# Reading a Binding Site: A Nanobody Against Protein ApaG

An arginine stands on a strand of this target, its positive charge set among largely nonpolar neighbours. What should a binder place around it? The target is Protein ApaG from Gammaproteobacteria, and the binder is a nanobody, which reaches out with three loops: CDR1, CDR2 and CDR3. Everything here is computed, not measured: a prediction model supplies the structures, and its rating of each interface, rather than a laboratory test, settles every outcome.

Target sequence: MDSADKVFVHVMPHYMAEESNADKNRYVFSYTVSITNETEQPVQLMSRHWIITNGETLATQEVRGDGVVGQQPIIQPGDSYTYTSGTVMEAPVGTMHGRYTMLDQDGEFFDVSIPVFTLAVTNSVH

Starting binder sequence: QVQLVESGGGLVQAEGSLRLSCLVSGDALVLFQNGWYRQAPGKQREFVARIGYDGSIVYADSVRGRFTISKDNSKKTLYLQMGSLQPEDTAVYYCRLDLPQTYWGQGTQVTVSS

A model of the two together, with the target as the first chain:
Amino acid sequence: MDSADKVFVHVMPHYMAEESNADKNRYVFSYTVSITNETEQPVQLMSRHWIITNGETLATQEVRGDGVVGQQPIIQPGDSYTYTSGTVMEAPVGTMHGRYTMLDQDGEFFDVSIPVFTLAVTNSVH
Amino acid sequence: QVQLVESGGGLVQAEGSLRLSCLVSGDALVLFQNGWYRQAPGKQREFVARIGYDGSIVYADSVRGRFTISKDNSKKTLYLQMGSLQPEDTAVYYCRLDLPQTYWGQGTQVTVSS
Repeated sequence: MDSADKVFVHVMPHYMAEESNADKNRYVFSYTVSITNETEQPVQLMSRHWIITNGETLATQEVRGDGVVGQQPIIQPGDSYTYTSGTVMEAPVGTMHGRYTMLDQDGEFFDVSIPVFTLAVTNSVH
Repeated sequence: QVQLVESGGGLVQAEGSLRLSCLVSGDALVLFQNGWYRQAPGKQREFVARIGYDGSIVYADSVRGRFTISKDNSKKTLYLQMGSLQPEDTAVYYCRLDLPQTYWGQGTQVTVSS
């Protein structure tokens, strides 16, 4: 079982109504990512790759960059790293998914999948 | 269409102070603001300071105790208050924002004379 199978990614999205403006097709979402290292060694998050899909047009956007929120955190065995970031969509529904590129202490790179999650404007009255 | 515009640079004597501003224009948000970097002539761009979404702040060792990063979301502005300036602080200073892709400003020159 390689290291990628023991690094787990959870994402909690949140619609930010006060920052959004539907009349201008501006839908702001935050997403809180938790990355848990269940390997036996430290791993370092080196880069991110996001694929963002507009749910109305099905157009995609790709985002690549070093680190997350300006950091390349080292996650110790058994620990989690949590961060919050955001995106602006031009539709009230869409998806995100992607991968992180990690570095282990042997100097080997490996990718960890970010599971697909939905960005949706929802009526929270339930 | 996110644009970052730095201002507040200039020429200052050693031990002086400057305040840099980075205005985020358009409909973009500073809620996910990252920070400041600098590049001296002939050197690689280096980290100066960052402020995270959760309000956490990190400084490079070379500026800790002399510089203060802050932000004002209502003004869509990231700040860097620079004190006790030294000639080695001379550089072009850049602001950076991830949303979710990375955006950089055009930079503002800071020159510290001895």

Numbering simply runs along each chain as shown. The arginine is the target's Arg48. In the starting design, binder Pro100 makes a backbone hydrogen bond to it and Thr102 makes another hydrogen bond, while binder Arg96 sits nearby with the same charge. CDR1 lies near target Glu19 and Arg26, and CDR2 reaches Thr84. Each candidate below changes the running best, which at first is this starting design.

## CDR3 and the Arg48 strand

What happens if binder Asp98, a CDR3 residue lightly touching target Arg48, Val69 and Gly70, becomes arginine, D98R?

Prediction: the candidate is a much poorer predicted binder, and the starting design remains the running best. The old contacts were slight, and with Arg98 the model settles on no placement it trusts. A likely reason is charge: the substitution removes a negative side chain near Arg48 and puts a positive one there.

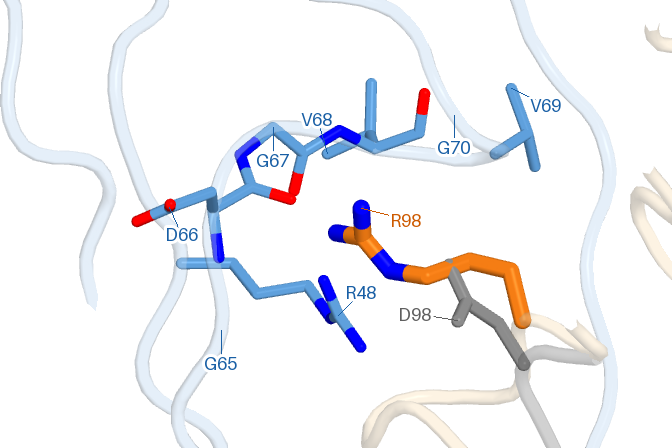
Close-up of D98R laid onto the earlier design's pose, with the old side chain gray, the new one orange, and target residues including Arg48, Val69 and Gly70 blue. Here and below, any dashes link polar atoms that lie close in one sampled model; only those that persist from model to model count as bonds in the text.

Suppose position 98 becomes nonpolar instead, while CDR1 changes too: D27Y + D98I. Asp27 begins with a backbone hydrogen bond to target Arg26. Does the pair hold?

Prediction: this candidate is far less likely to bind, by the model, and is set aside. Neither new residue has a trustworthy placement. Both substitutions remove a negative charge near a target arginine, which may be the cause, but the pair can't show which loss matters more.

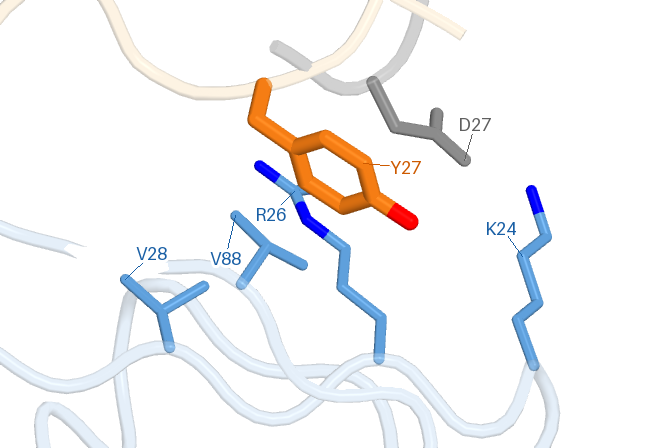
Close-up of D27Y laid onto the earlier design's pose, with target Lys24, Arg26, Val28 and Val88.

Next door, binder Leu99 rests against target Gly86 and Val88. Could a long, charged side chain do the same work, as in L99R?

Prediction: affinity decreases, and the running best is unchanged. Arg99 still lies against Val88 but loses Gly86. The probable reason is that a charged group is a poor match for a spot where leucine made nonpolar contact.

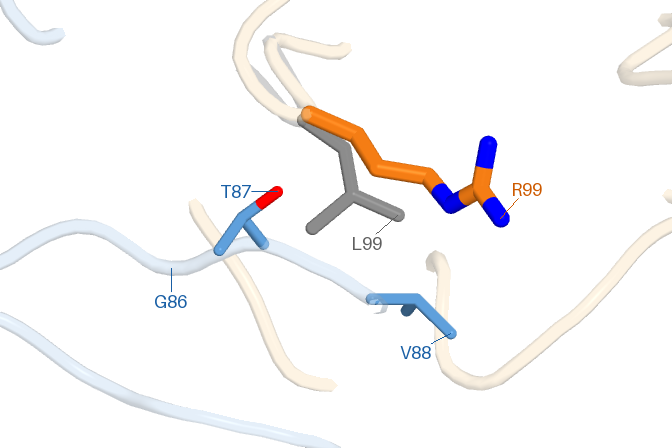
Close-up of L99R, with target Gly86, Thr87 and Val88.

Now take two loops at once: Y53H + P100V. Tyr53 in CDR2 lies against target Thr84, and Pro100 in CDR3 touches Ile52, Val63 and Thr87 besides bonding to Arg48. What does the pair do?

Prediction: the candidate is a better predicted binder and becomes the running best. His53 keeps Thr84. Val100 keeps the backbone bond to Arg48, touches Tyr31, Trp50, Ile52 and Thr87, and gains a backbone-to-backbone hydrogen bond with Gly86. Nearby, Asp98 now rests on Val69, and the Leu99 backbone bonds to Ser85. The extra backbone bonding may explain the gain, though the two substitutions are not separated.

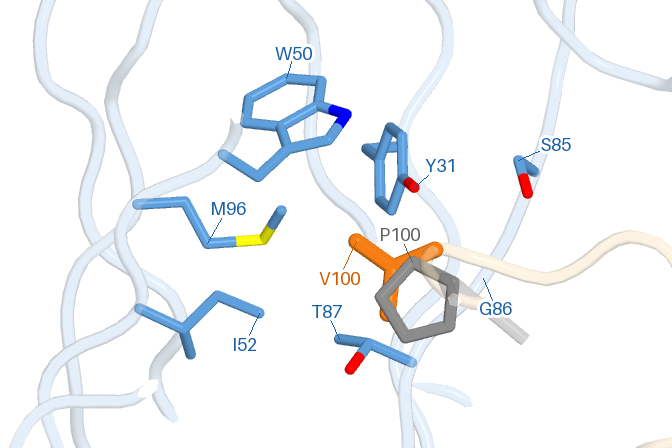
Close-up of P100V, with target Tyr31, Trp50, Ile52 and Gly86 among the residues drawn.

## The loops near Gln71 and Gly70

Binder Arg50, in CDR2, lies along target Gln71, while Gly26 in CDR1 grazes Arg26. What follows from G26S + R50Y?

Prediction: the candidate is expected to have reduced affinity, so both substitutions are dropped. Tyr50 still rests on Gln71, and Gln33 even gains a side-chain hydrogen bond to the backbone of Thr84. Ser26 loses the faint touch on Arg26. These contacts don't really explain the decline.

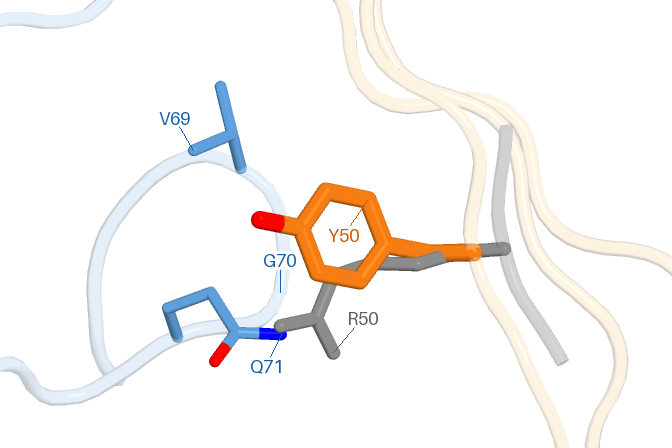
Close-up of R50Y, with target Val69, Gly70 and Gln71.

What if position 50 keeps its positive charge, but CDR1 changes as well: F32Y + R50K? In the running best, Phe32 nestles against target Met16, Ser30, Ser85 and Gly86.

Prediction: the modelled interaction gets weaker, and the running best stays. Tyr32 retains only Met16, and Lys50 merely grazes Gln71. Asp27 does form a salt bridge with target Arg26, but that evidently doesn't compensate. The shrinking contact of Phe32's nonpolar ring is a plausible reason, with Lys50 possibly sharing the blame.

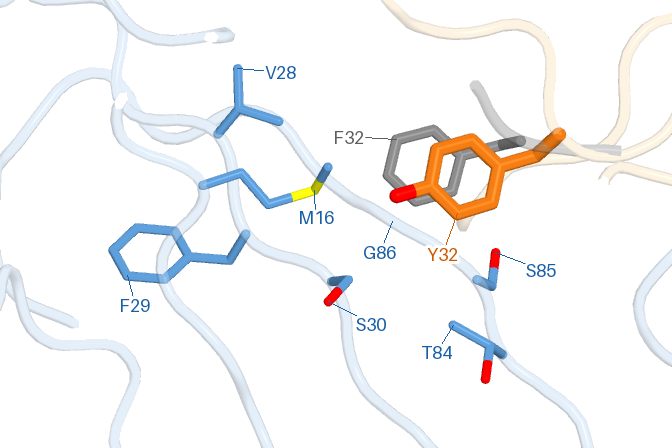
Close-up of F32Y, with target Met16, Ser30, Ser85 and Gly86 among the residues drawn.

Arg96, in CDR3, has only a light touch on target Gly70. Is its side chain dispensable, as R96G would test?

Prediction: the candidate is a far poorer predicted binder and is not kept. Gly96 has no lasting contact of its own, and the effects spread: Arg50 leaves Gln71 and His53 leaves Thr84. Perhaps the arginine side chain matters less for what it touches than for helping to hold the binder's loops in position.

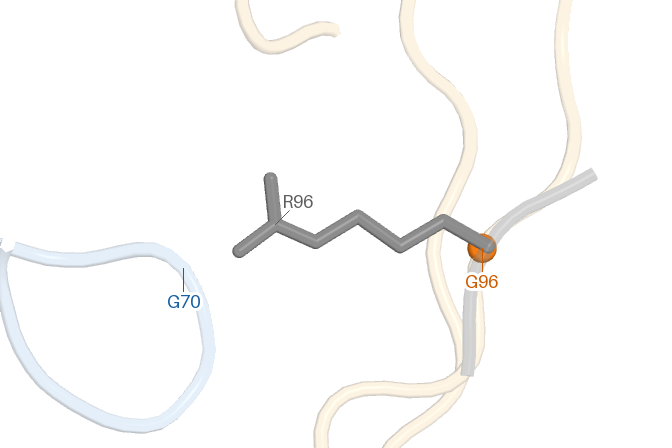
Close-up of R96G, with target Gly70.

## CDR1 against Glu19, Arg26 and Val28

Leu31 sits in CDR1, near the target's Glu19 in the starting design but without a lasting contact in the running best. What does a smaller, polar residue do there, in L31T?

Prediction: affinity increases, and L31T joins the running best. Thr31 lightly touches target Met16 and Glu19. The contact is modest, but a polar side chain probably suits the neighbourhood of a charged glutamate better than leucine does.

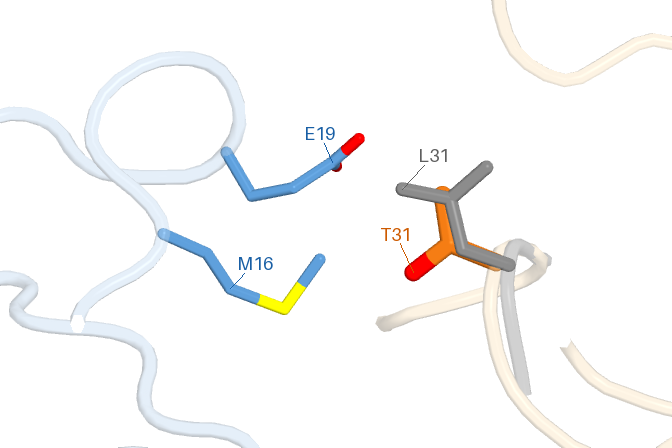
Close-up of L31T, with target Met16 and Glu19.

Two more CDR1 positions: G26L + L29V. Gly26 grazes target Arg26, and Leu29 lies against Val28 and Val88. Does reshaping both matter?

Prediction: the candidate is about as likely to bind as before, by the model, so the running best is retained. Leu26 makes a backbone hydrogen bond to Arg26. Val29 keeps Val28 and meets Glu19 but gives up Val88, and Gln33 loses Val69. Gains and losses seem roughly to cancel, and position 29 stays nonpolar throughout.

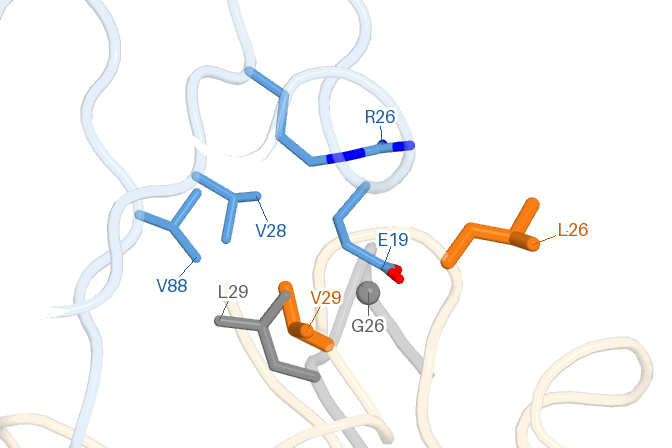
Close-up of L29V and G26L, with target Glu19, Arg26, Val28 and Val88.

And if position 29 becomes charged while position 32 gains a hydroxyl, L29R + F32Y? Here Leu29 faces Val28 and Val88, and Phe32 touches Met16, Val28, Ser30, Ser85 and Gly86.

Prediction: the modelled interaction gets much weaker, and neither substitution is carried forward. The model finds no dependable placement for either residue. A positive charge beside two valines is a likely problem, but Tyr32 arrives with it, so the blame can't be divided.

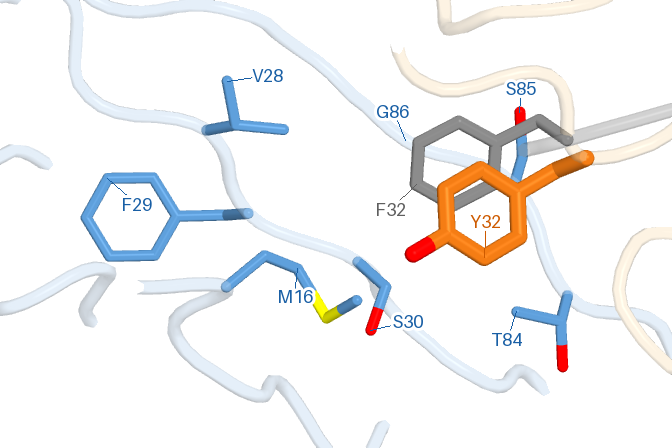
Close-up of F32Y, with target Met16, Val28, Ser30 and Gly86 among the residues drawn.

## CDR3 and its supporting loops

Return to position 99, where the running best has leucine beside target Gly86, with a backbone hydrogen bond to Ser85. What does a longer but uncharged side chain bring, in L99M?

Prediction: the substitution is expected to enhance affinity, and the candidate becomes the running best. Met99 keeps both contacts and adds Thr87. Elsewhere, Asp27 now touches Val88 and Leu29 touches Glu19, while Asp98 loses a backbone bond to Ser85. Methionine's extra length, without a charge, may be what lets it use this surface more fully.

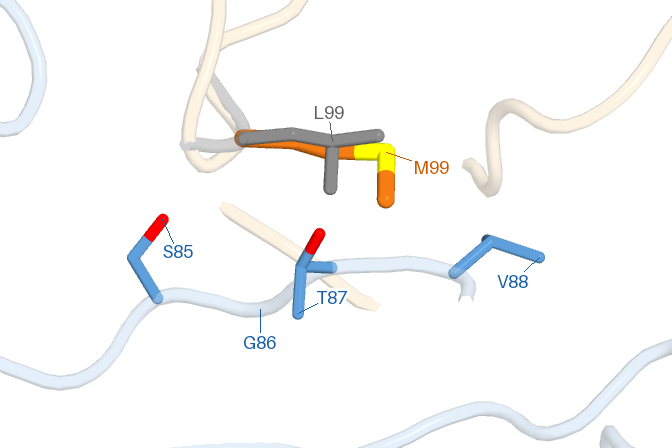
Close-up of L99M, with target Ser85, Gly86, Thr87 and Val88.

Val30, in CDR1, has no lasting contact with the target. Does it follow that V30S is harmless?

Prediction: the candidate is much less likely to bind, by the model, and Val30 stays. Ser30 doesn't touch the target either, yet the whole pose shifts. Asp27 loses its salt bridge with target Arg26 and its contact with Val88, and Leu29 loses Glu19. In exchange, Gln1 and Asp27 form hydrogen bonds to Glu19, but Asp27 also ends up near Glu18, which carries the same charge. Val30's nonpolar side chain may be needed to shape the loop from within.

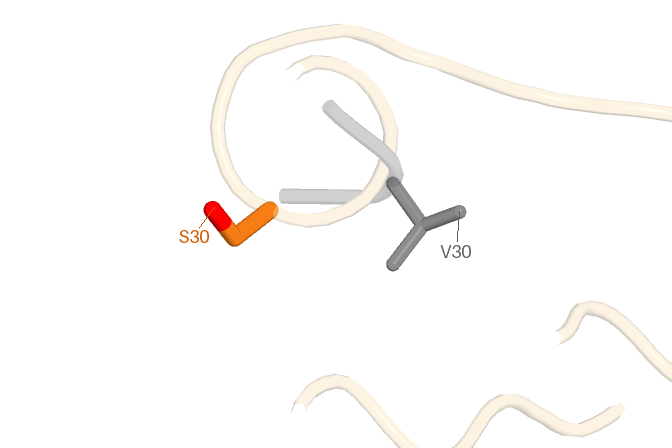
Close-up of V30S, with the old binder laid onto the new pose and no target residue near enough to be drawn.

His53, in CDR2, rests on target Thr84. Can a small side chain stand in for it, in H53T?

Prediction: affinity drops sharply, and His53 is kept. Thr53 has no lasting contact, and the pose shifts. The backbones of Asp27 and Ala28 bond to Glu19, and Thr31 meets Met16, but Asp27 loses Arg26 and Val88, and Leu29 loses Glu19. Threonine is probably too small to replace the aromatic ring against Thr84.

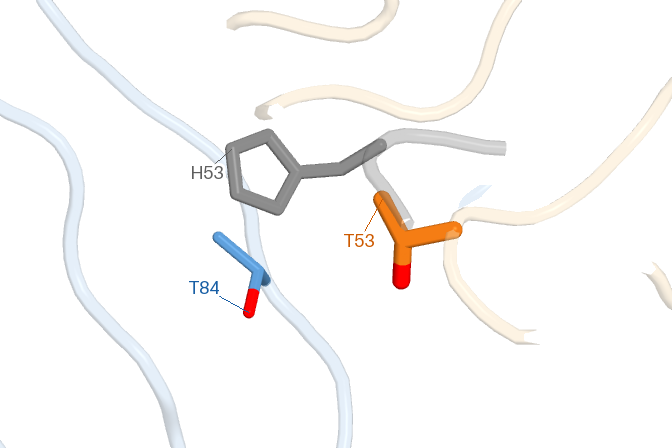
Close-up of H53T, with target Thr84.

Would a second substitution change the picture at position 30? Consider V30S + I57L, with Ile57 in CDR2 also lacking a lasting target contact.

Prediction: this is a far poorer predicted binder, and the running best stands. Again the pose shifts: Val2 meets target Val28, and Asp27 bonds through its backbone to Glu19 but lies near Glu18, losing Arg26 and Val88. Leu29 loses Glu19. Since V30S alone gives a similarly large drop, it may account for most of this one; I57L brings no visible rescue, and its own effect remains unknown.

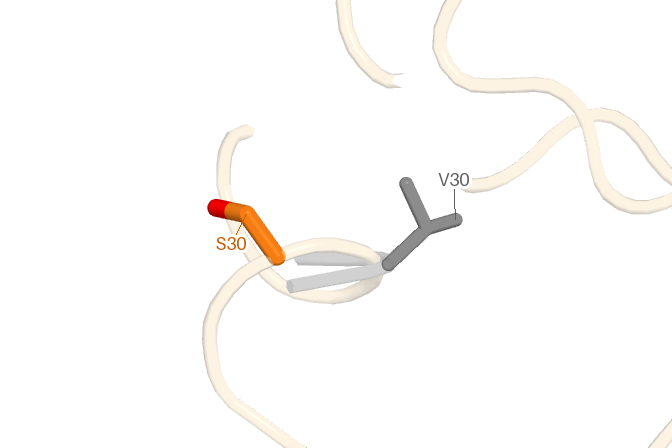
Close-up of V30S in the paired candidate, with the old binder laid onto the new pose and no target residue near enough to be drawn.

What if Arg96, which still grazes target Gly70, is replaced by a large aromatic residue, R96Y?

Prediction: the substitution is expected to reduce affinity greatly, so Arg96 remains. Tyr96 has no lasting contact. Thr31 gains Met16, but Asp27 loses both Arg26 and Val88, and Leu29 loses Glu19. Bulk alone does not seem to replace arginine, which fits a supporting role for its charged side chain.

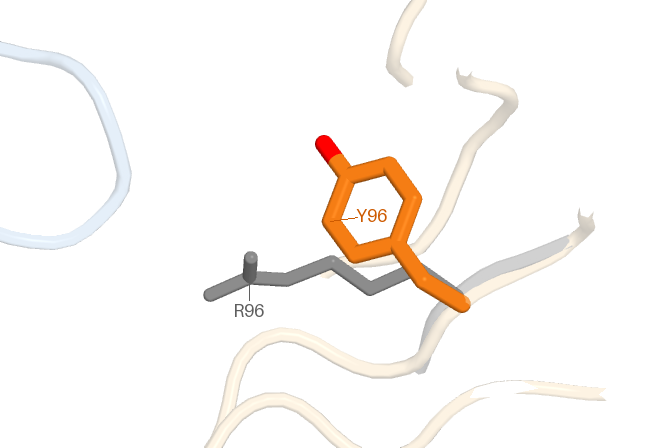
Close-up of R96Y, with the old binder laid onto the new pose and no target residue near enough to be drawn.

Finally for this loop, Val100 lies against target Trp50, Ile52, Val63 and Thr87, with backbone bonds to Arg48 and Gly86. What does a charged side chain do there, in V100R?

Prediction: affinity is essentially unchanged, and Val100 is kept. Arg100 holds both backbone bonds and adds one to Tyr31. Its side chain bonds to Gln61 and Thr87, but contact with Trp50 and Val63 is gone, as is Leu29's with Glu19. New polar contacts probably offset the lost nonpolar ones.

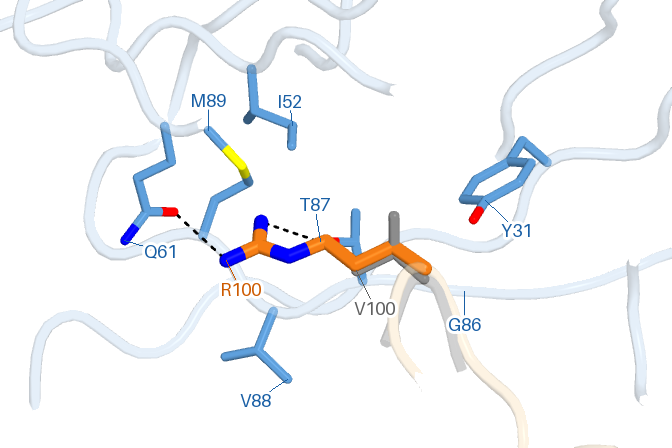
Close-up of V100R, with target Tyr31, Ile52, Gln61 and Thr87 among the residues drawn.

## The assembled interface

The overall best is the running best carrying Y53H + P100V + L31T + L99M. It is a far better predicted binder than the starting design, and its interface is modelled with confidence. Whether it binds in reality is unknown.

Final binder sequence: QVQLVESGGGLVQAEGSLRLSCLVSGDALVTFQNGWYRQAPGKQREFVARIGHDGSIVYADSVRGRFTISKDNSKKTLYLQMGSLQPEDTAVYYCRLDMVQTYWGQGTQVTVSS

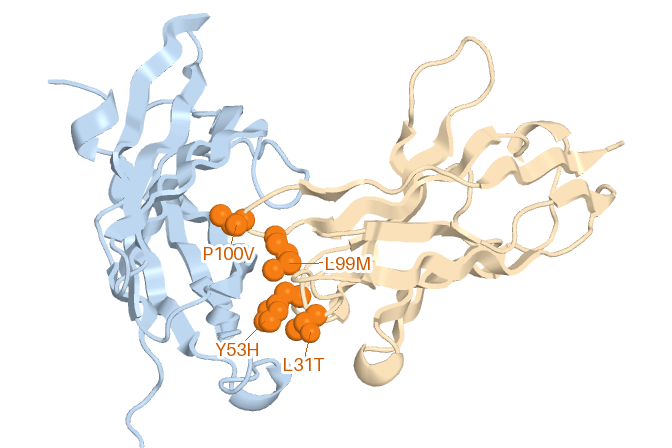
The whole final complex, with the target pale blue, the binder pale orange, and the side chains that differ from the start shown as orange spheres.

## What this target wants from a binder

Around Arg48, the predictions favor a CDR3 that bonds through its backbone. Position 100 does this with valine and, about equally well, arginine, so its side chain seems flexible in kind. Position 99 is stricter: it favors a long, uncharged, nonpolar residue, with methionine ahead of leucine and arginine poorer. Asp98 is best kept, since both replacements fare badly, though one came with D27Y.

In CDR1, the predictions favor an acid at position 27 facing target Arg26, although its only replacement was paired. They favor threonine over leucine at 31, beside Glu19, and a nonpolar residue at 29. Phe32 looks valuable across Met16, Ser30, Ser85 and Gly86; tyrosine did poorly there twice, but always in company.

In CDR2, an aromatic ring at 53 suits Thr84, and threonine does not replace it. Whether histidine beats tyrosine is unresolved. Arg50 is the safer choice beside Gln71, again on paired evidence.

What should be avoided? Chiefly, treating quiet positions as free. Val30 and Arg96 touch the target little or not at all, yet every replacement tried there brings a large predicted loss.